Designing a minibinder against an archaeal arsenate reductase

The target is an archaeal arsenate reductase of the glutaredoxin-dependent kind. The binding site takes in a loop carrying Pro7, Arg8 and Cys9, a helix bearing Arg13, Leu16 and Glu17, and the stretch running through Ser21 to Ile25 and Lys30.

Target sequence: MKYYHNPRCSKSRQGLEFIPSNCKIILYLKEDVSADDYASILQRYDGNVLDLLRNQELPAKGVNFNSYRIDELAEFLTQNPIVLQRPILDDGESIIIGRPVENISTHLNI

The starting binder has 81 residues and meets this site mainly through its second and third helices.

Starting sequence: NLLEIVEKKLKRIREAYRKAKDEDLKEEAFIEFINFRQKVLEILKEEEDEELKEKVKEVLQKYRDIFFEEDDKVFGKDDDD

Folding the sequences together gives this model.
Amino acid sequence: MKYYHNPRCSKSRQGLEFIPSNCKIILYLKEDVSADDYASILQRYDGNVLDLLRNQELPAKGVNFNSYRIDELAEFLTQNPIVLQRPILDDGESIIIGRPVENISTHLNI
Amino acid sequence: NLLEIVEKKLKRIREAYRKAKDEDLKEEAFIEFINFRQKVLEILKEEEDEELKEKVKEVLQKYRDIFFEEDDKVFGKDDDD
Repeated sequence: MKYYHNPRCSKSRQGLEFIPSNCKIILYLKEDVSADDYASILQRYDGNVLDLLRNQELPAKGVNFNSYRIDELAEFLTQNPIVLQRPILDDGESIIIGRPVENISTHLNI
Repeated sequence: NLLEIVEKKLKRIREAYRKAKDEDLKEEAFIEFINFRQKVLEILKEEEDEELKEKVKEVLQKYRDIFFEEDDKVFGKDDDD
């Protein structure tokens, strides 16, 4: 189980209360998240993959993400991790965006 | 003597947070607090002494309030996306 965390994001901090003690907290802006890990998140997300992207960030402006293959999008995120939506819970099966943060507590049955 | 162990550990983590020289070290201490709190809560699920559970939960809540307030001051409350 992995929790993708940004300390500058209050929803990301709030979600920390719900994760179990064995969850690995990943500071994805400071740690090197692999292209394979990003691709796995993108492939397993049950929804529009664009929900996982922050279009307001400078690297994302004017980019047509609909034209990207998953591997291209994963590589983009390795170069521009600020574009990743946060927080993200990866329980090993499902990808949950903590927006609202209650998506995390509901998924974990809290 | 779970209560004493928990309180002693929380005091140590808070001291590390307050003494940390930069935001990265403060975040390390904050994450240590989160991990420890969640572990204690999981241990308490098996605890049968309800008075002990309540006392430990009170201490965890006190430190949770301290840590979140202090961390909000360091990192801000800005997250409107």

All structures and outcomes here are computed, and none has been confirmed by experiment. Each step mutates the reference, meaning the best design so far, and is compared with it. Mutations always refer to the binder.

Asp71, in the binder's third helix, only brushes the target's Arg13. How would you characterise the binding outcome of D71H? Predicted binding is greatly improved, and this becomes the reference. His71 also only brushes Arg13, so the contacts do not explain the gain.

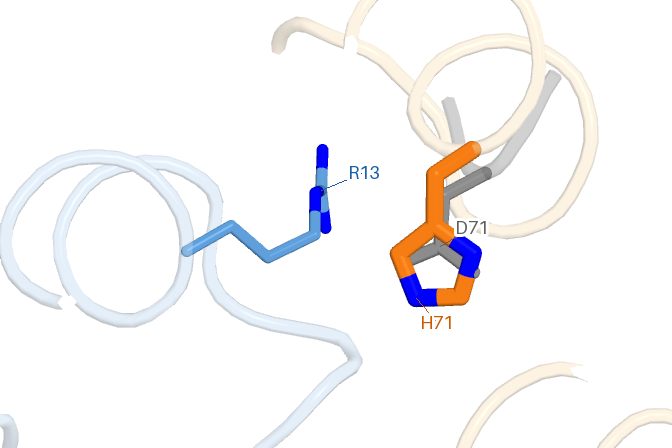
D71H beside the target's Arg13, with the old side chain in gray, the new one in orange and target residues in blue. The close-ups each come from a single predicted structure, whose polar contacts are dashed; the discussion ignores those that don't recur across predictions.

Asn35, in the second helix, lies at the fringe of the target's Ser21 and Ile25. Which word fits the N35Q variant's binding, stronger or weaker? Stronger, by prediction, and Gln35 is carried forward. It rests against Ile25, while the binder's Gln38 gains contact with the target's Glu17. The extra methylene probably gives the side chain the reach it needs.

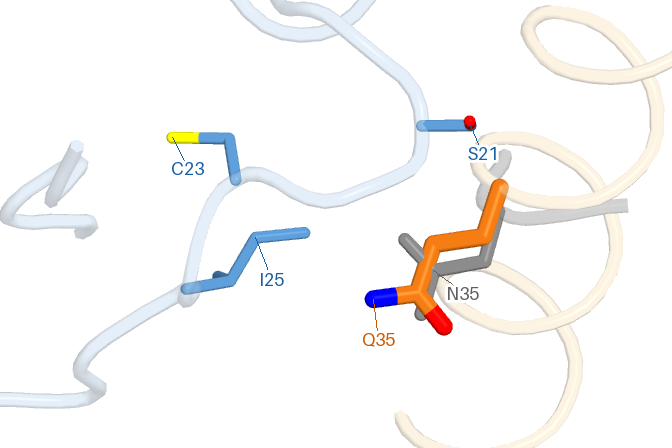
N35Q with the target's Ser21, Cys23 and Ile25.

In the second helix, Asp24 forms a salt bridge with the target's Lys30, Glu27 hydrogen-bonds to His5 and lies against Pro7, and Phe30 covers Leu16. Asp80, in the tail, has no lasting partner. What impact does D24V/E27L/F30D/D80G have on binding strength? Predicted strength falls sharply, and the reference stays. The variant cannot be placed reliably on the target. Losing a charge pair and setting a carboxylate against leucine are plausible causes, but no mutation is isolated.

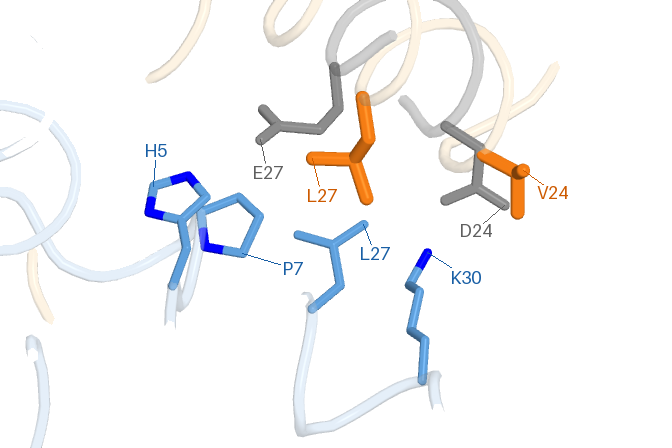
E27L and D24V with the target's His5, Pro7, Leu27 and Lys30.

The tail residue Asp78 lies along the target's Arg8 and forms a salt bridge with it. Is D78N likely to strengthen binding? No, it is predicted to be neutral and is not kept. Asn78 stays against Arg8 without the charge pairing, which suggests that this bridge adds little.

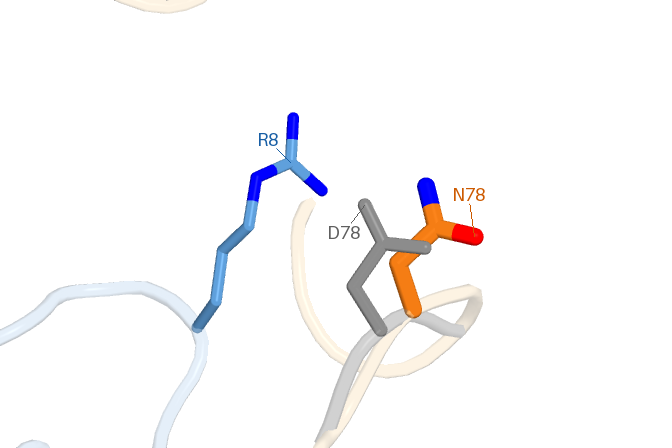
D78N with the target's Arg8.

Asp80 still has no lasting contact with the target. If D80N were made, would you expect a stronger or weaker binder? Neither; the prediction is comparable, and the reference stands. Asn80 merely grazes the target's Arg54 and Arg86, apparently too lightly to matter.

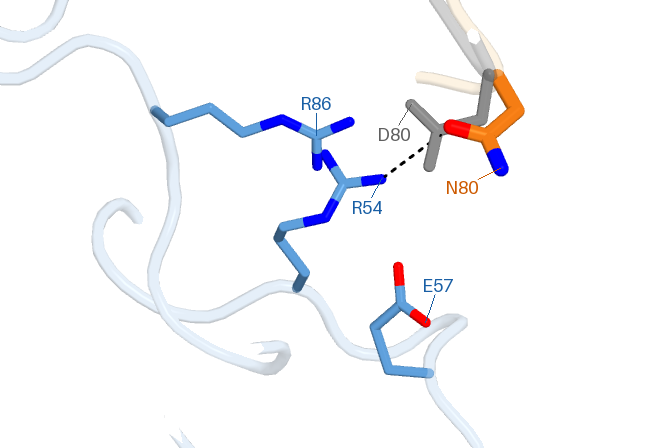
D80N with the target's Arg54, Glu57 and Arg86.

Asn1, at the binder's tip, is free of the target. Glu27 meets the target's His5 and Pro7, Ile34 in the second helix rests on Leu16, and Phe75 in the third lies over Pro7 and Arg8. How does N1S/E27T/I34V/F75M affect the thermodynamic favourability of binding? It goes up in the prediction, and all four mutations enter the reference.

Ser1 remains free, Thr27 keeps Pro7 but gives up the His5 hydrogen bond, and Val34 stays on Leu16. Met75 reaches Arg13 as well as Pro7 and Arg8, perhaps because a flexible chain follows this surface better than a ring. In the tail, Asp78 now pairs with the target's Arg86, and Asp80 takes over Arg99 from Asp81. The credit belongs to the set as a whole.

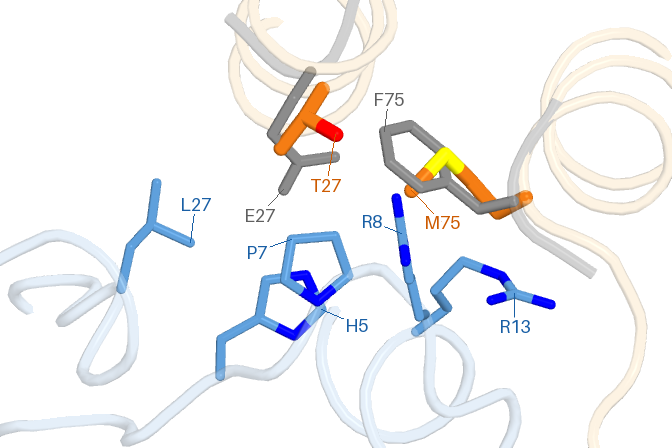
F75M and E27T with the target's His5, Pro7, Arg8, Arg13 and Leu27.

Asp80 now forms salt bridges with the target's Arg54, Arg86 and Arg99, and its backbone hydrogen-bonds to Arg99. How would you characterise D80N in this setting? Predicted binding is essentially unchanged, so Asp80 stays. Asn80 only skims Arg86 and Arg99, and Asp78 loses its bridge to Arg86. The binder's Asp81 regains Arg99, so neighbouring acids may stand in for one another.

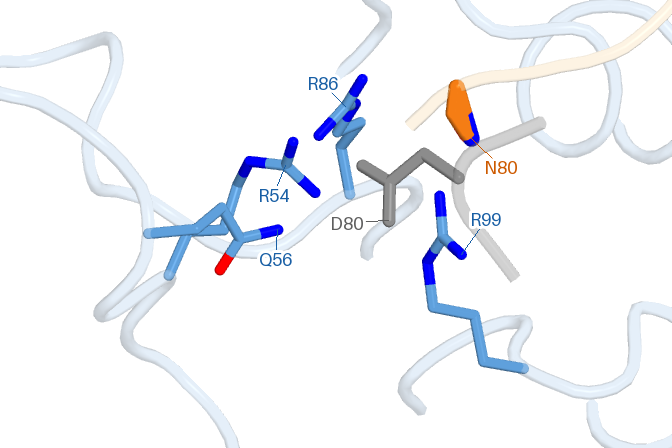
D80N with the target's Arg54, Gln56, Arg86 and Arg99.

Phe30 and Val34 both cover the target's Leu16. Gln38, a turn further along, hydrogen-bonds to the backbone of Glu17 and Ile19 and touches Ser21, while Asp72 in the third helix pairs with Arg13. Is the F30H/V34L/Q38R/D72Y variant's binding stronger or weaker? Much weaker, as modelled, and the set is dropped.

His30 leaves Leu16, and both it and Tyr72 only graze Arg13. Leu34 touches Leu16 and Glu17. Arg38 keeps the Glu17 backbone bond and lies against Pro20 and Ser21, but loses the bond to Ile19. The binder's Arg37 and Phe68 also let go of Glu17. Lost nonpolar cover and lost polar pairings could both contribute, and their shares are unknown.

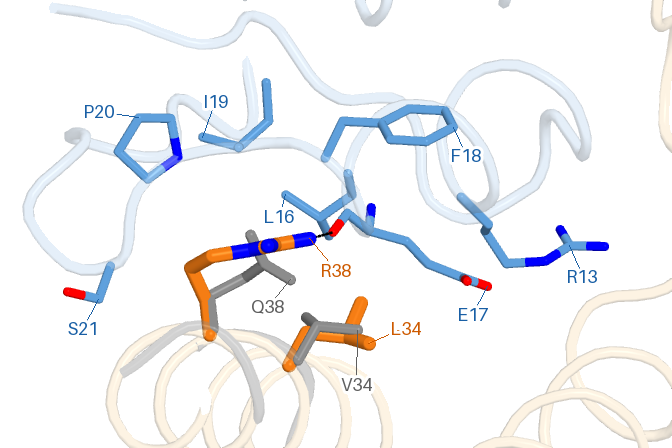
Q38R and V34L with the target's Arg13 and Leu16 through Ser21.

Asp78 now sits against the target's Cys9 and pairs with Arg86. What does D78N do to binding strength here? Predicted strength is about the same, and the reference holds. Asn78 keeps no lasting contact, so these interactions also seem dispensable.

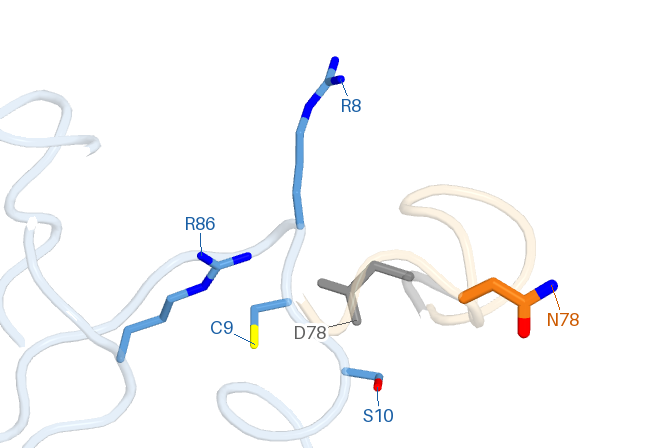
D78N with the target's Arg8, Cys9, Ser10 and Arg86.

Ile13, in the first helix, makes no regular target contact, and Lys39, in the second, just reaches the target's Ser21. Asp78 meets Cys9 and Arg86, while Asp80 pairs with Arg54, Arg86 and Arg99. Is I13L/K39F/D78N/D80N likely to strengthen binding? No, the prediction is neutral, and none is adopted. Leu13 stays clear, Phe39 brushes Ser21, Asn78 brushes Arg8, and the Asn80 backbone bonds to Arg54. Both aspartates lose their salt bridges with no evident net cost, possibly because exposed ion pairs on a mobile tail are worth little.

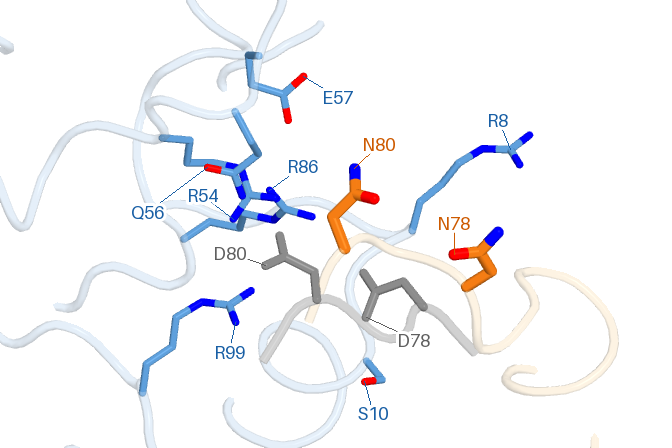
D80N and D78N with nearby target residues, including Arg8, Arg54, Arg86 and Arg99.

Glu32 sits in the second helix without a regular target partner. Would E32Q give a stronger or weaker binder? Neither; computed binding is comparable, and Glu32 remains. Gln32 has no partner either, so the charge here seems unimportant.

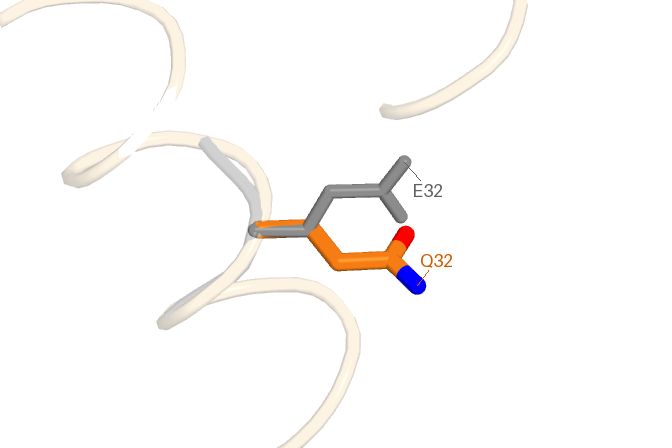
E32Q, with no target residue close enough to be drawn.

Lys39 makes only glancing contact with the target's Ser21. How does K39F alone affect the favourability of binding? It is predicted to be unaffected, and the reference stays. Phe39 makes the same glancing contact, and its ring presumably finds no nonpolar surface to bury.

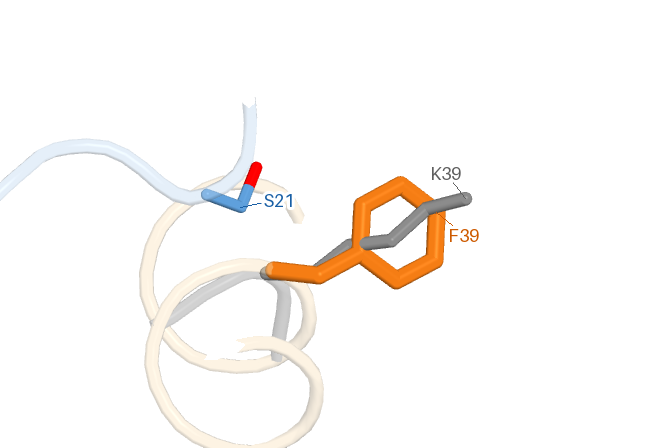
K39F with the target's Ser21.

Asp79 in the tail, which touched the target's Cys9 in the starting design, now has no stable contact. How would you characterise the outcome of D79P? Modelled binding is about unchanged, and proline is not kept. Pro79 finds no partner, and Asp80 loses its bridge to the target's Arg86, again suggesting a tolerant tail.

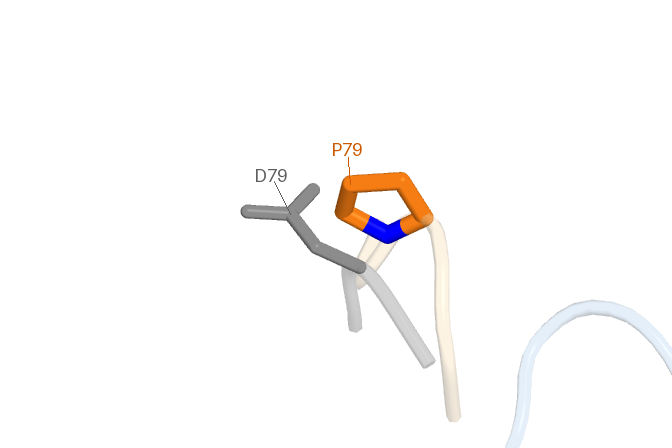
D79P, with no target residue near enough to show.

Val59, in the third helix, does not engage the target. Is the V59A variant's binding stronger or weaker? Neither; it is predicted to be about equal, so Val59 stays. Ala59 is likewise out of contact, which probably explains the indifference.

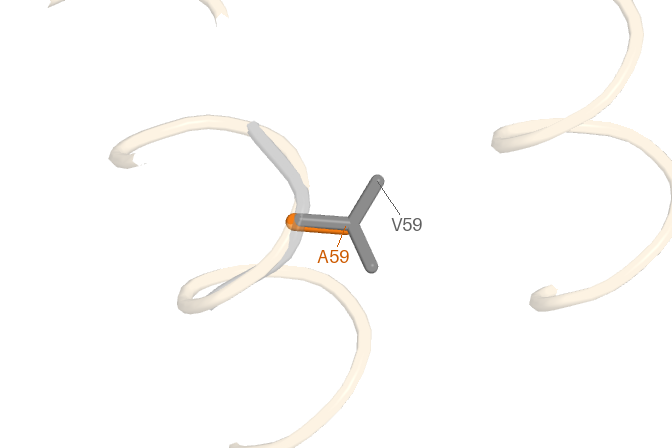
V59A, with no target residue within drawing range.

Thr27 rests on the target's Pro7, and Glu42, in the second helix, hydrogen-bonds to the side chain and backbone of Ser21. Met75 spans Pro7, Arg8 and Arg13, and Asp78 meets Cys9 and Arg86. What impact does T27I/E42Y/M75D/D78Q have on binding strength? Predicted strength drops steeply, and the reference is retained.

Ile27 keeps Pro7, but Tyr42 loses Ser21, Asp75 barely reaches methionine's former partners, and Gln78 makes only faint contacts. The binder's Gln38 loses its bond to Ile19, and Gly76 its backbone bond to Arg13. New contacts from Phe30 and His71 to Arg13 evidently do not compensate. Since position 78 tolerates asparagine, 42 and 75 are the likelier culprits, though neither is tested alone.

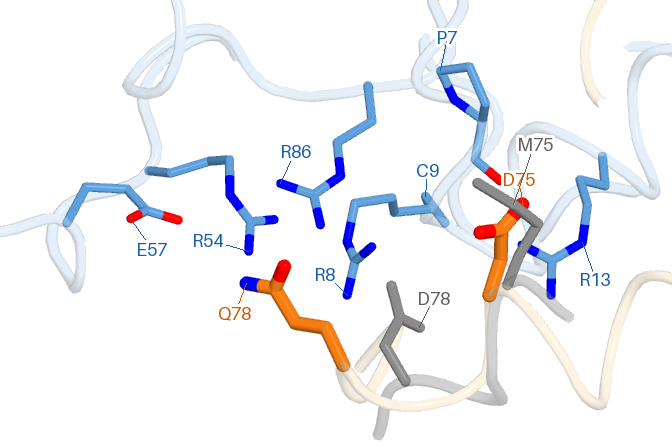
M75D and D78Q with target residues including Pro7, Arg8, Arg13 and Arg86.

The binder's Lys8, in the first helix, has no settled contact with the target. Is K8R likely to strengthen binding? No, the predicted effect is neutral, and lysine stays. Arginine keeps the positive charge and also finds no partner, so little change is expected.

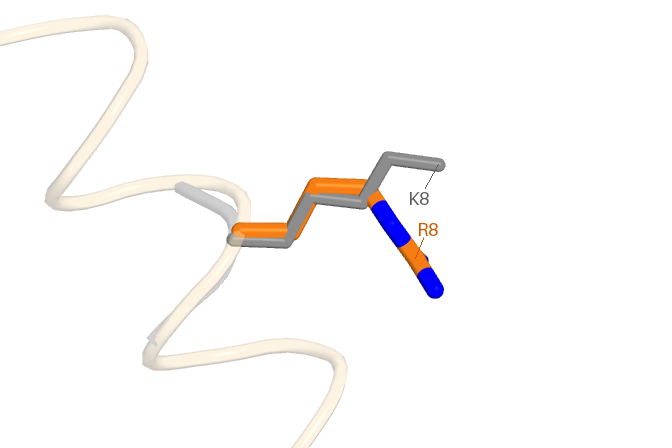
K8R, with no target residue close enough to appear.

The best design overall is the reference from the sixth step, carrying N1S/E27T/I34V/N35Q/D71H/F75M. Its interface is modelled with confidence, and its predicted binding is far better than that of the start.

Final sequence: SLLEIVEKKLKRIREAYRKAKDEDLKTEAFIEFVQFRQKVLEILKEEEDEELKEKVKEVLQKYRDIFFEEHDKVMGKDDDD

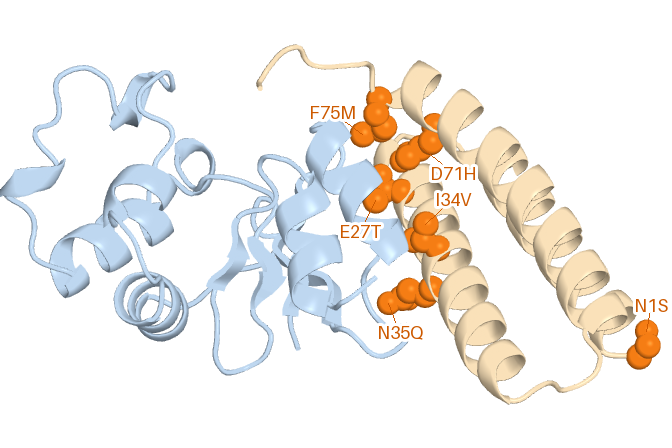
The whole final complex, with the target in pale blue, the binder in pale orange and side chains that differ from the start as orange spheres.

The predictions favor nonpolar cover for the target's Leu16 and Ile25, supplied by the binder's Phe30, Val34 and Ile31, and for Pro7, supplied by Thr27 and Met75. His71 and Gln35 are the only gains shown by single mutations. The first is unexplained, and the second ends up hydrogen-bonding to the backbone of the target's Cys23.

Around these, the favored design keeps matched polar groups. The binder's Gln38 bonds to the target backbone at Glu17 and Ile19, and Glu42 bonds to Ser21. The binder's acids at 23, 24 and 72 face Arg8, Lys30 and Arg13 respectively, and its arginines at 37 and 64 face Glu17.

The predictions argue against polar or charged replacements at 30 and 75, and against bulky substitutes at 38, 42 and 72, although each warning comes from combined mutations. They offer little reward for the changes tried at 8, 13, 32, 39 and 59, or for adjusting tail positions 78 to 80, however attractive the salt bridges there look.